# Side-chain chemistry at a minibinder's interface with RelE

A surface that mixes small hydrophobic patches with charged side chains poses an awkward problem: a binder must cover the nonpolar parts without burying charges that have no partner. The surface here belonged to RelE from Hyphomicrobiales, the mRNA-degrading endonuclease of the RelBE toxin-antitoxin system.

Target sequence: MKSIDQNIAQGYILAMRPVVYSKAAAKALARMQPKRRDAIIASVDAFARGERVDIRKLTGARYYRIRVGQDRVIIDDDGVVLLVLDAGPRGGIYKE

Starting minibinder, 94 residues: MEELLKKLAGNFVLIYDEDGNKGIIYKDENGKIEGDLLEDIKDNKKKIENVKKQLKVALELYEYVLKNEKLTKKGRKIIEEEIKEIKEILKELE

Predicted complex (target, then binder):
């Protein structure tokens, strides 16, 4: 009697993609004003749940950028794990 | 059912201040985002219990993903490091 319960548990895990913040991203968030920091985390959460966010693929890389007001969040989407690489105001993060 | 699954998702950010002190940005029971250094909330039983609950849920999820999903080398390494950090924090919060 495992099939239904295991399917629900597995569906829960897949719908809730793990999100991991790099040390650089975490440091940047720790230094931000709380309102901006919280908005970034909420947007990454929404994306991880499959909700629509303002996201674009970065040219020449497998990375993505989520826009959150005046801030940008750099994402490496490995398909299973969502890796947040950097966050901050435009022009102050990730340069090619 | 999908609404319930969306509400069970808990994300947090493990952080360090400039002196290397450990902290966490997390959601309270009402979904409000809070950010605390662990040393500042160590005597706040309600906050500690909430943080431990979220860390334990995340630990189960990350260990499941590590065992059952195919990850890139980069993704695997990052999730393994996160598991290690979570376990260290849970031990400190005992």
């Amino acid at each position: 009697m495992k099939s239904i319960d295991q399917n629900i548990a597995q569906g829960y895990i897949l719908a809730m993609r793990p999100v991991v913040y790099s040390k650089a991203a975490a440091k940047a968030l720790a230094r931000m004003q709380p309102k901006r920091r919280d908005a970034i985390i909420a947007s990454v959460d929404a994306f991880a749940r499959g909700e629509r966010v303002d996201i674009r693929k970065l040219t020449g890389a497998r990375y993505y950028r989520i826009r959150v007001g005046q801030d940008r969040v750099i994402i490496d989407d490995d398909g299973v794990v969502l890796l947040v690489l950097d966050a901050g105001p435009r022009g102050g993060i990730y340069k090619e | 059912m999908e609404e319930l699954l969306k509400k069970l998702a808990g994300n947090f950010v493990l952080i360090y201040d400039e002196d290397g002190n450990k902290g966490i940005i997390y959601k309270d029971e009402n979904g409000k985002i809070e950010g605390d250094l662990l040393e500042d909330i160590k005597d706040n039983k309600k906050k500690i219990e909430n943080v431990k609950k979220q860390l334990k849920v995340a630990l189960e999820l990350y260990e499941y993903v590590l065992k059952n999903e195919k990850l890139t080398k980069k993704g695997r390494k990052i999730i393994e490091e996160e598991i290690k950090e979570i376990k260290e924090i849970l031990k400190e919060l005992e």

All structures and binding effects came from a computer model, and none was measured. Each mutant was compared with the parent sequence, meaning the best design up to that point. Target residues are marked as RelE's or the target's, and all others belong to the binder.

## Ile15Phe and Ile33Tyr

These edits put aromatic rings on the first and third strands. The starting design had no reliable docked position, so neither isoleucine had assignable contacts. Predicted affinity increased greatly, and the mutant became the parent sequence.

Phe15 lay against target Ala26 and Ala30, and Tyr33 against target Asp38 and Ile41. The broad rings plausibly covered these helical surfaces better, although their contributions could not be separated.

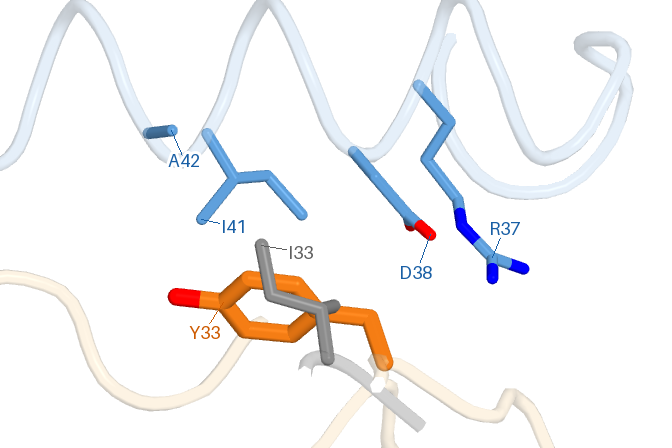
Ile33Tyr, with the old side chain in gray, the new one in orange, and target Arg37, Asp38, Ile41 and Ala42 in blue. Each close-up shows one of several predicted models, with close polar atoms joined by dashes; some don't hold up in repeat predictions, and the text doesn't count them.

## Phe12Arg

Loop residue Phe12, which only grazed target Tyr21, became arginine. The mutant underperformed badly in silico and could not be placed reliably on RelE. So faint an original contact did not explain the loss.

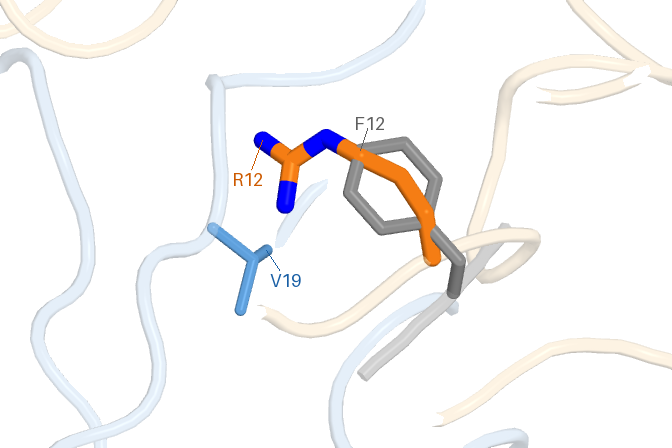
Phe12Arg beside target Val19.

## Leu5Arg and Gly75Asn

Leu5 in the first helix rested on target Ile13, while Gly75 in the fourth made a backbone hydrogen bond to target Asp78. With both replaced, predicted affinity was essentially unchanged, and the parent sequence was kept.

Arg5 and Leu8 now met target Tyr12, and Asn75 bonded to target Asp78 while touching target Val81. The mutant seemed to trade contacts of similar worth.

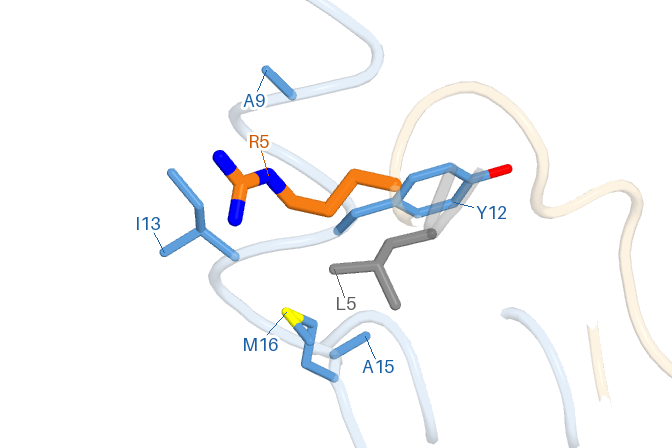
Leu5Arg near target Ala9, Tyr12, Ile13 and Met16.

## Phe15Val and Lys70Arg

Phe15 covered target Ala26 and Ala30, and loop residue Lys70 just reached target Val80. The double mutant was expected to be a weaker binder.

Both new residues kept the same partners. Valine may have covered the alanines less fully, but the contacts gave no clear explanation.

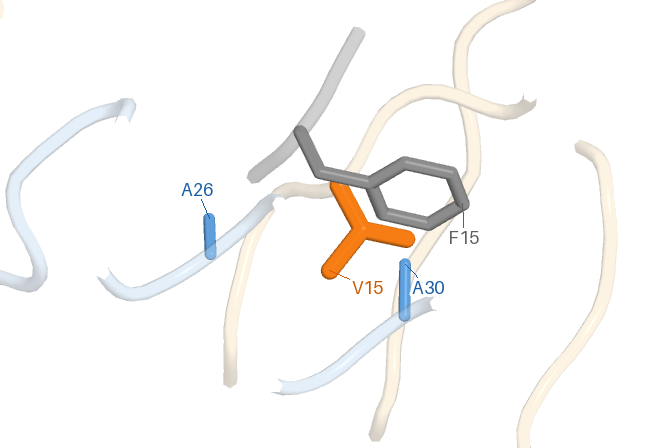
Phe15Val with target Ala26 and Ala30.

## Ala9His and Val13Trp

Both edits enlarged loop residues. Ala9 had no lasting contact, whereas Val13 nestled among target Tyr21, Ala26, Leu29 and Ile41. Predicted affinity decreased sharply, and no dependable complex emerged. Tryptophan probably overfilled that patch, though the histidine could have contributed.

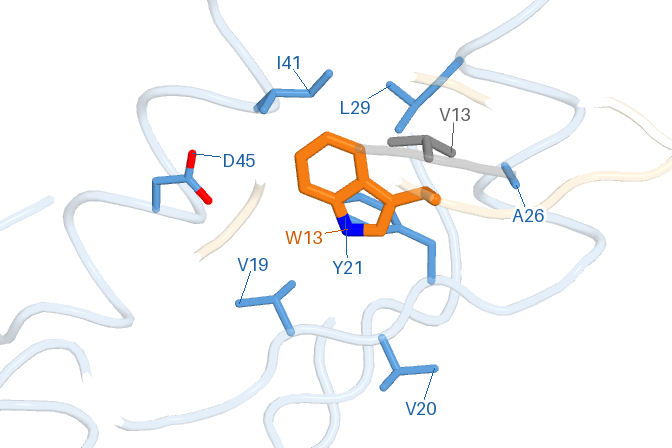
Val13Trp among target residues including Tyr21, Ala26, Leu29 and Ile41.

## Leu14Pro and Glu85Ile

Leu14 in the first strand brushed target Ala26, and Glu85 in the fourth helix had no regular partner. This mutant underperformed in silico.

Pro14 and Ile85 engaged RelE no more than their predecessors. Contacts appeared elsewhere, including a hydrogen bond from Tyr33 to target Asp45, but Val13 lost target Ile41. Proline, with its restricted backbone and missing amide hydrogen, may have distorted the strand.

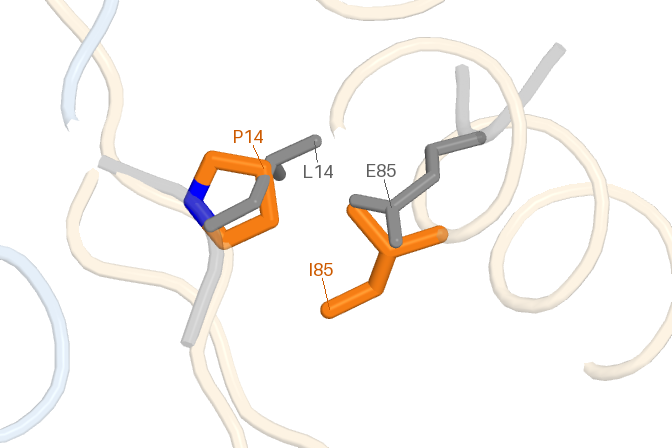
Leu14Pro and Glu85Ile, with no target residue near enough to draw.

## Val13Thr and Gly75Gln

Here Val13, on its hydrophobic patch, was replaced along with Gly75, the backbone partner of target Asp78. The result was expected to be a far weaker binder, with no well-defined docking.

Threonine nearly matches valine in shape, so the cost of burying its hydroxyl was a reasonable suspect. The glutamine could not be excluded, although asparagine had been tolerated there.

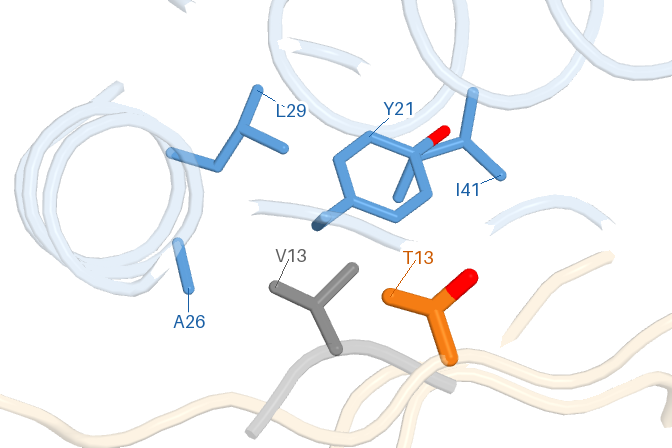
Val13Thr with target Tyr21, Ala26, Leu29 and Ile41.

## Val13Phe

This edit alone set a ring where valine had met target Tyr21, Ala26, Leu29 and Ile41. A large decrease in predicted affinity followed, and the binder's placement became uncertain. Together, the three replacements suggested that this arrangement needed something both small and nonpolar at position 13.

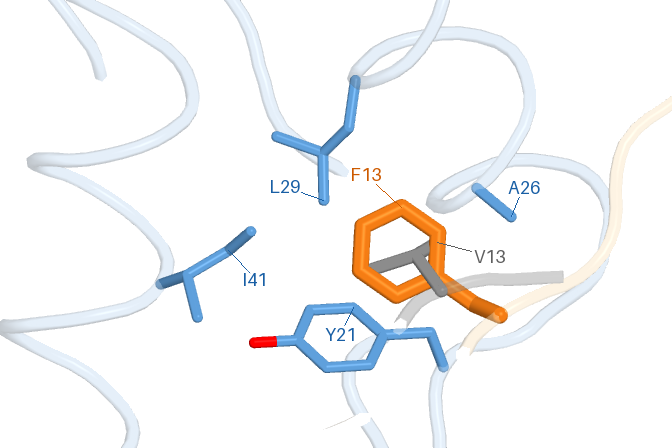
Val13Phe with target Tyr21, Ala26, Leu29 and Ile41.

## Asp17Glu and Lys74Arg

Both edits preserved charge. Asp17 in the first strand had no steady partner, while Lys74 in the fourth helix formed a salt bridge with target Asp76, close to the like charge of target Arg62. The mutant outperformed the parent sequence in silico and replaced it.

Glu17 formed a salt bridge with target Lys23, probably helped by its extra methylene, and Arg74 kept both of lysine's neighbours. The binder also shifted. Val13 left target Tyr21, Ala26 and Leu29, Leu14 took over the first two, and Tyr16 reached target Ala26. Either edit, or the repacking, could have supplied the gain.

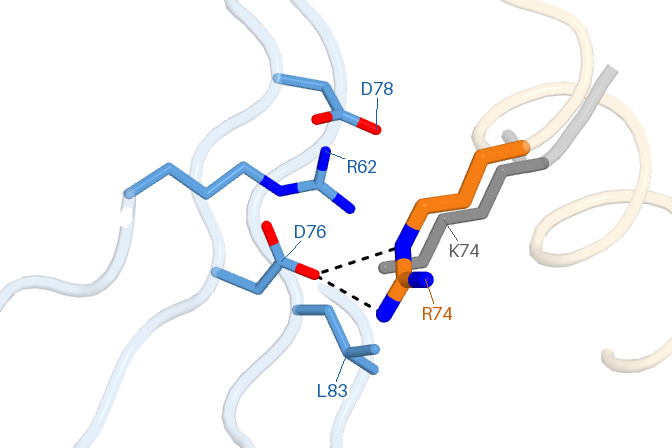
Lys74Arg near target Arg62, Asp76, Asp78 and Leu83.

## Glu82Asp

Glu82 in the fourth helix, lightly touching target Val20, was shortened by one carbon. Predicted affinity decreased steeply.

Asp82 kept that touch, but Tyr62 lost its hydrogen bond to the backbone of target Val19, and Ile79 left target Val81. New packing on target Val80, Val81 and Leu83 apparently did not compensate. Aspartate's lower helix propensity may have unsettled this region.

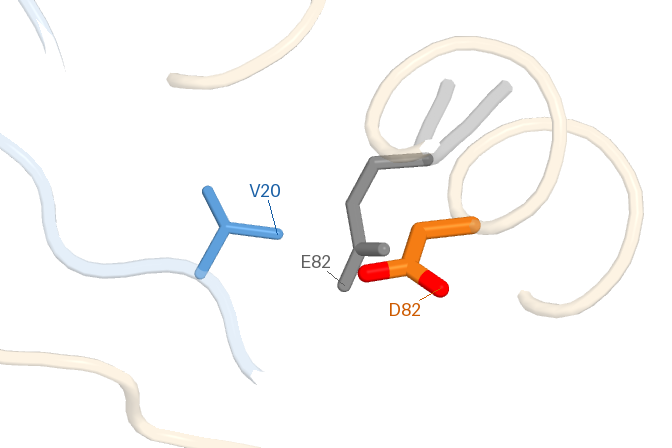
Glu82Asp beside target Val20.

## Tyr62Glu

From the third helix, Tyr62 bonded to the backbone of target Val19 and leaned on target Val20. With glutamate there, the design was expected to bind much more weakly, and it had no trustworthy bound position. A flexible carboxylate presumably could not replace a ring and hydroxyl against this RelE strand.

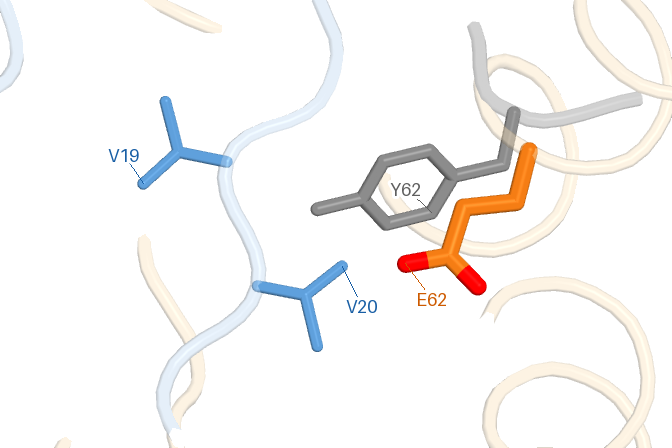
Tyr62Glu with target Val19 and Val20.

## Phe15Ile and Arg74Lys

These edits restored two starting residues. Phe15 by now only skimmed target Ser22, Lys23 and Ala26, and Arg74 paired with target Asp76. In silico, the mutant underperformed by a wide margin.

Lys74 retained the salt bridge and Ile15 remained peripheral, but Ile25 lost target Ala26. Arginine's broader charged group may have mattered, though these modest contact changes did not account for so large a drop.

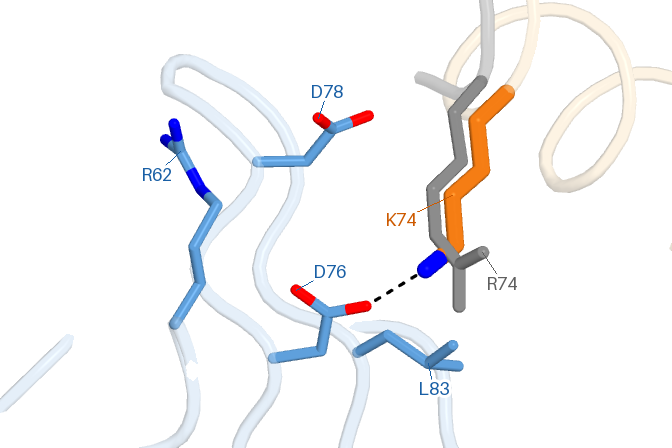
Arg74Lys near target Arg62, Asp76, Asp78 and Leu83.

## Tyr16Trp and Glu60Lys

Tyr16 in the first strand lay across target Ala26, Lys27 and Ala30, whereas Glu60 in the third helix had no persistent contact. Replacing both decreased predicted affinity.

Trp16 held only target Ala30, and Tyr33 lost its packing against target Arg37. The bulkier indole likely fitted the helix face poorly, though the charge reversal might also have counted.

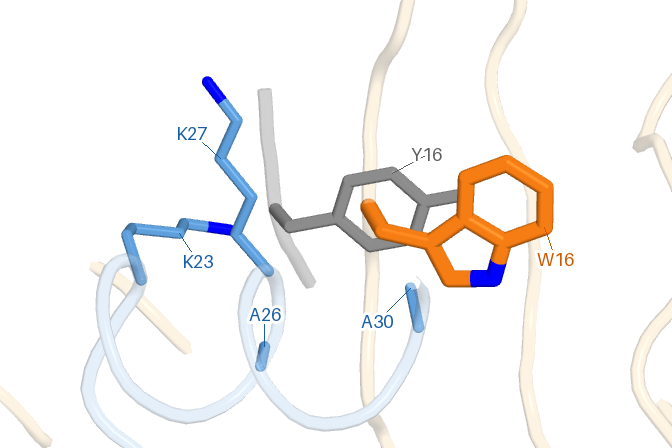
Tyr16Trp with target Lys23, Ala26, Lys27 and Ala30.

## Phe12Arg

This edit was now made in the parent sequence carrying Glu17 and Arg74, where Phe12 rested on target Tyr12. The mutant was expected to be a stronger binder and was carried forward.

Arg12 lay against target Val19 and Ile41 and formed a salt bridge with target Asp45, a setting suited to its aliphatic stem and charged tip. Since the same edit had fared badly before, the intervening shift had probably brought this site within reach.

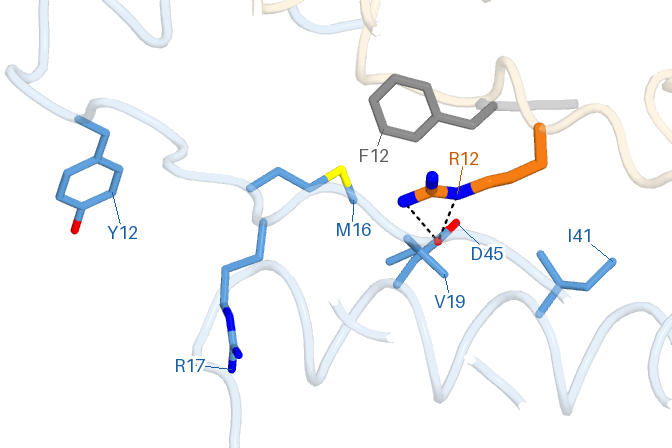
Phe12Arg near target Tyr12, Val19, Ile41 and Asp45.

## Arg12Ser and Glu34Lys

Arg12, paired with target Asp45, was replaced along with third-strand Glu34, which brushed target Arg37. Predicted affinity held about level, and neither edit was retained.

Ser12 hydrogen-bonded to target Asp45, Leu14 reached target Ile41, and Tyr62 and Ile79 met target Pro18. These gains may have offset the salt bridges lost at positions 12 and 17.

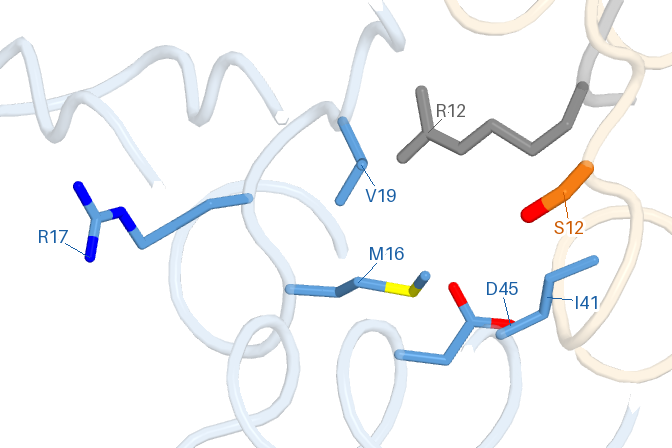
Arg12Ser near target Val19, Ile41 and Asp45.

## Ile25Thr

Ile25 in the second strand sat among target Ala26, Leu29, Ala30 and Arg37. The threonine mutant underperformed severely in silico. It made only glancing contact with target Ala30 and Arg37, suggesting that a smaller, polar side chain left this largely hydrophobic patch unfilled.

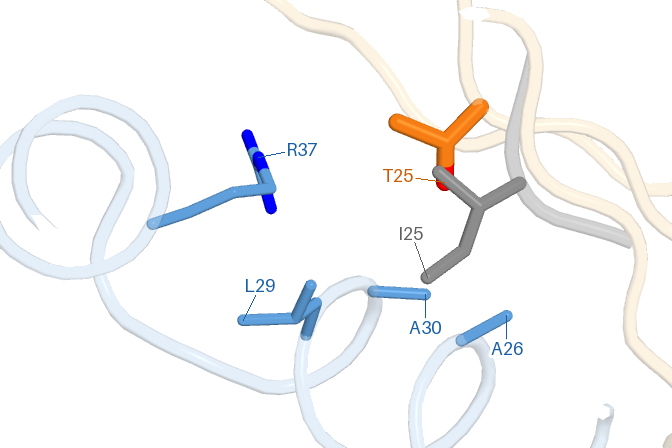
Ile25Thr with target Ala26, Leu29, Ala30 and Arg37.

## Phe15Ser

This edit removed the ring that skimmed target Ser22, Lys23 and Ala26. The mutant was expected to bind about as well as the parent sequence, which stayed in place.

Ser15 hydrogen-bonded to target Lys23, which lost its salt bridge with Glu17, and new packing appeared on target Ala9, Tyr12 and Lys27. The ring seemed dispensable in this background.

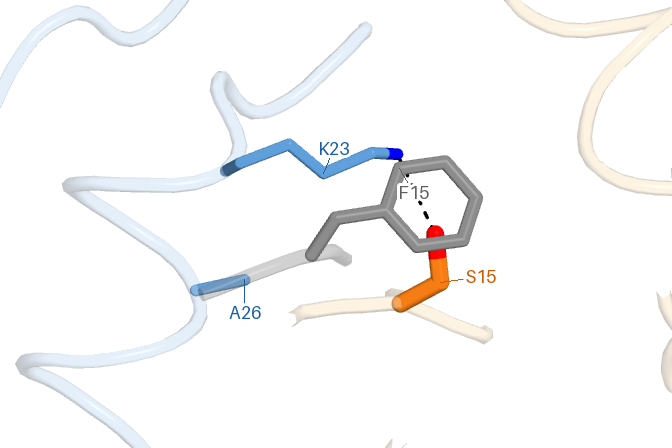
Phe15Ser beside target Lys23 and Ala26.

## Glu17Asp and Ile79Val

Each edit removed one carbon, from Glu17, paired with target Lys23, and from fourth-helix Ile79, which rested on target Val81. Predicted affinity decreased greatly, leaving no reliable complex. Shortening two separate contacts may have loosened both, but neither edit was tested alone.

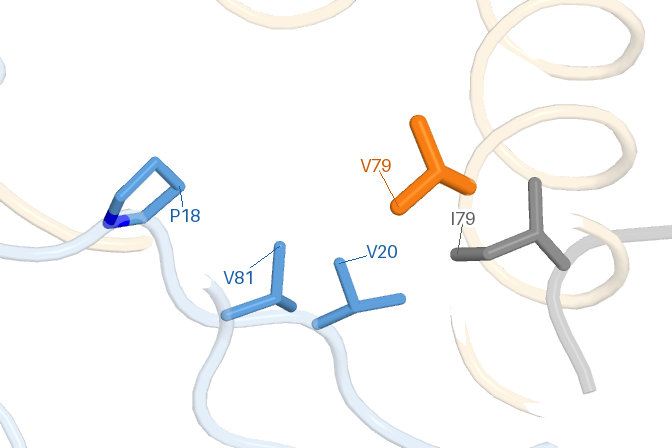
Ile79Val near target Pro18, Val20 and Val81.

## What RelE wants from a binder

The best design combined Phe12Arg, Ile15Phe, Asp17Glu, Ile33Tyr and Lys74Arg. It far outperformed the start in silico and had a confidently modelled interface.

Final sequence: MEELLKKLAGNRVLFYEEDGNKGIIYKDENGKYEGDLLEDIKDNKKKIENVKKQLKVALELYEYVLKNEKLTKRGRKIIEEEIKEIKEILKELE

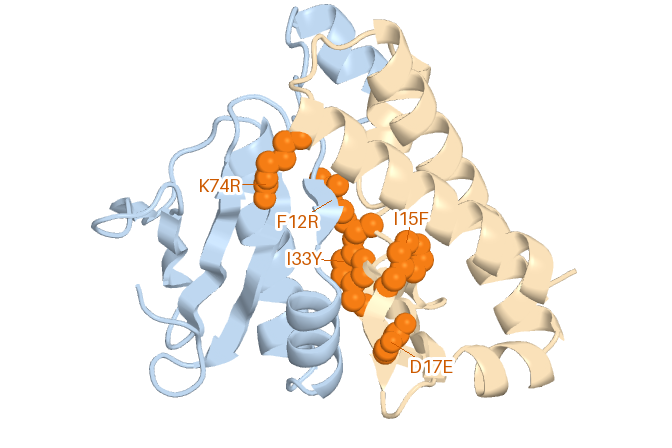
The final complex, with RelE in pale blue, the binder in pale orange and side chains that differ from the start as orange spheres.

The predictions favored close nonpolar packing on two regions. On RelE's helices, Leu14, Tyr16 and especially Ile25 covered the surface around target Ala26 and Ala30, while Tyr33 lay on target Arg37 and Ile41. On RelE's strands and nearby loop, Tyr62 supplied a ring and a hydrogen bond to the target backbone, with Ile78 and Ile79 covering target Val20, Leu83 and Val81.

Around these patches, the favored design used long charged side chains: Arg12 for target Asp45, Glu17 for target Lys23 and Arg74 for target Asp76. Serines that kept a hydrogen bond were tolerated at positions 12 and 15.

The predictions disfavored threonine at 25, glutamate at 62, aspartate at 82 and, within paired edits, proline at 14, tryptophan at 16 and shorter residues at 17, 74 or 79. Bulky or polar replacements fared poorly at 13 while it occupied the hydrophobic patch. Such preferences depended on how the binder sat, as the opposite outcomes of Phe12Arg showed.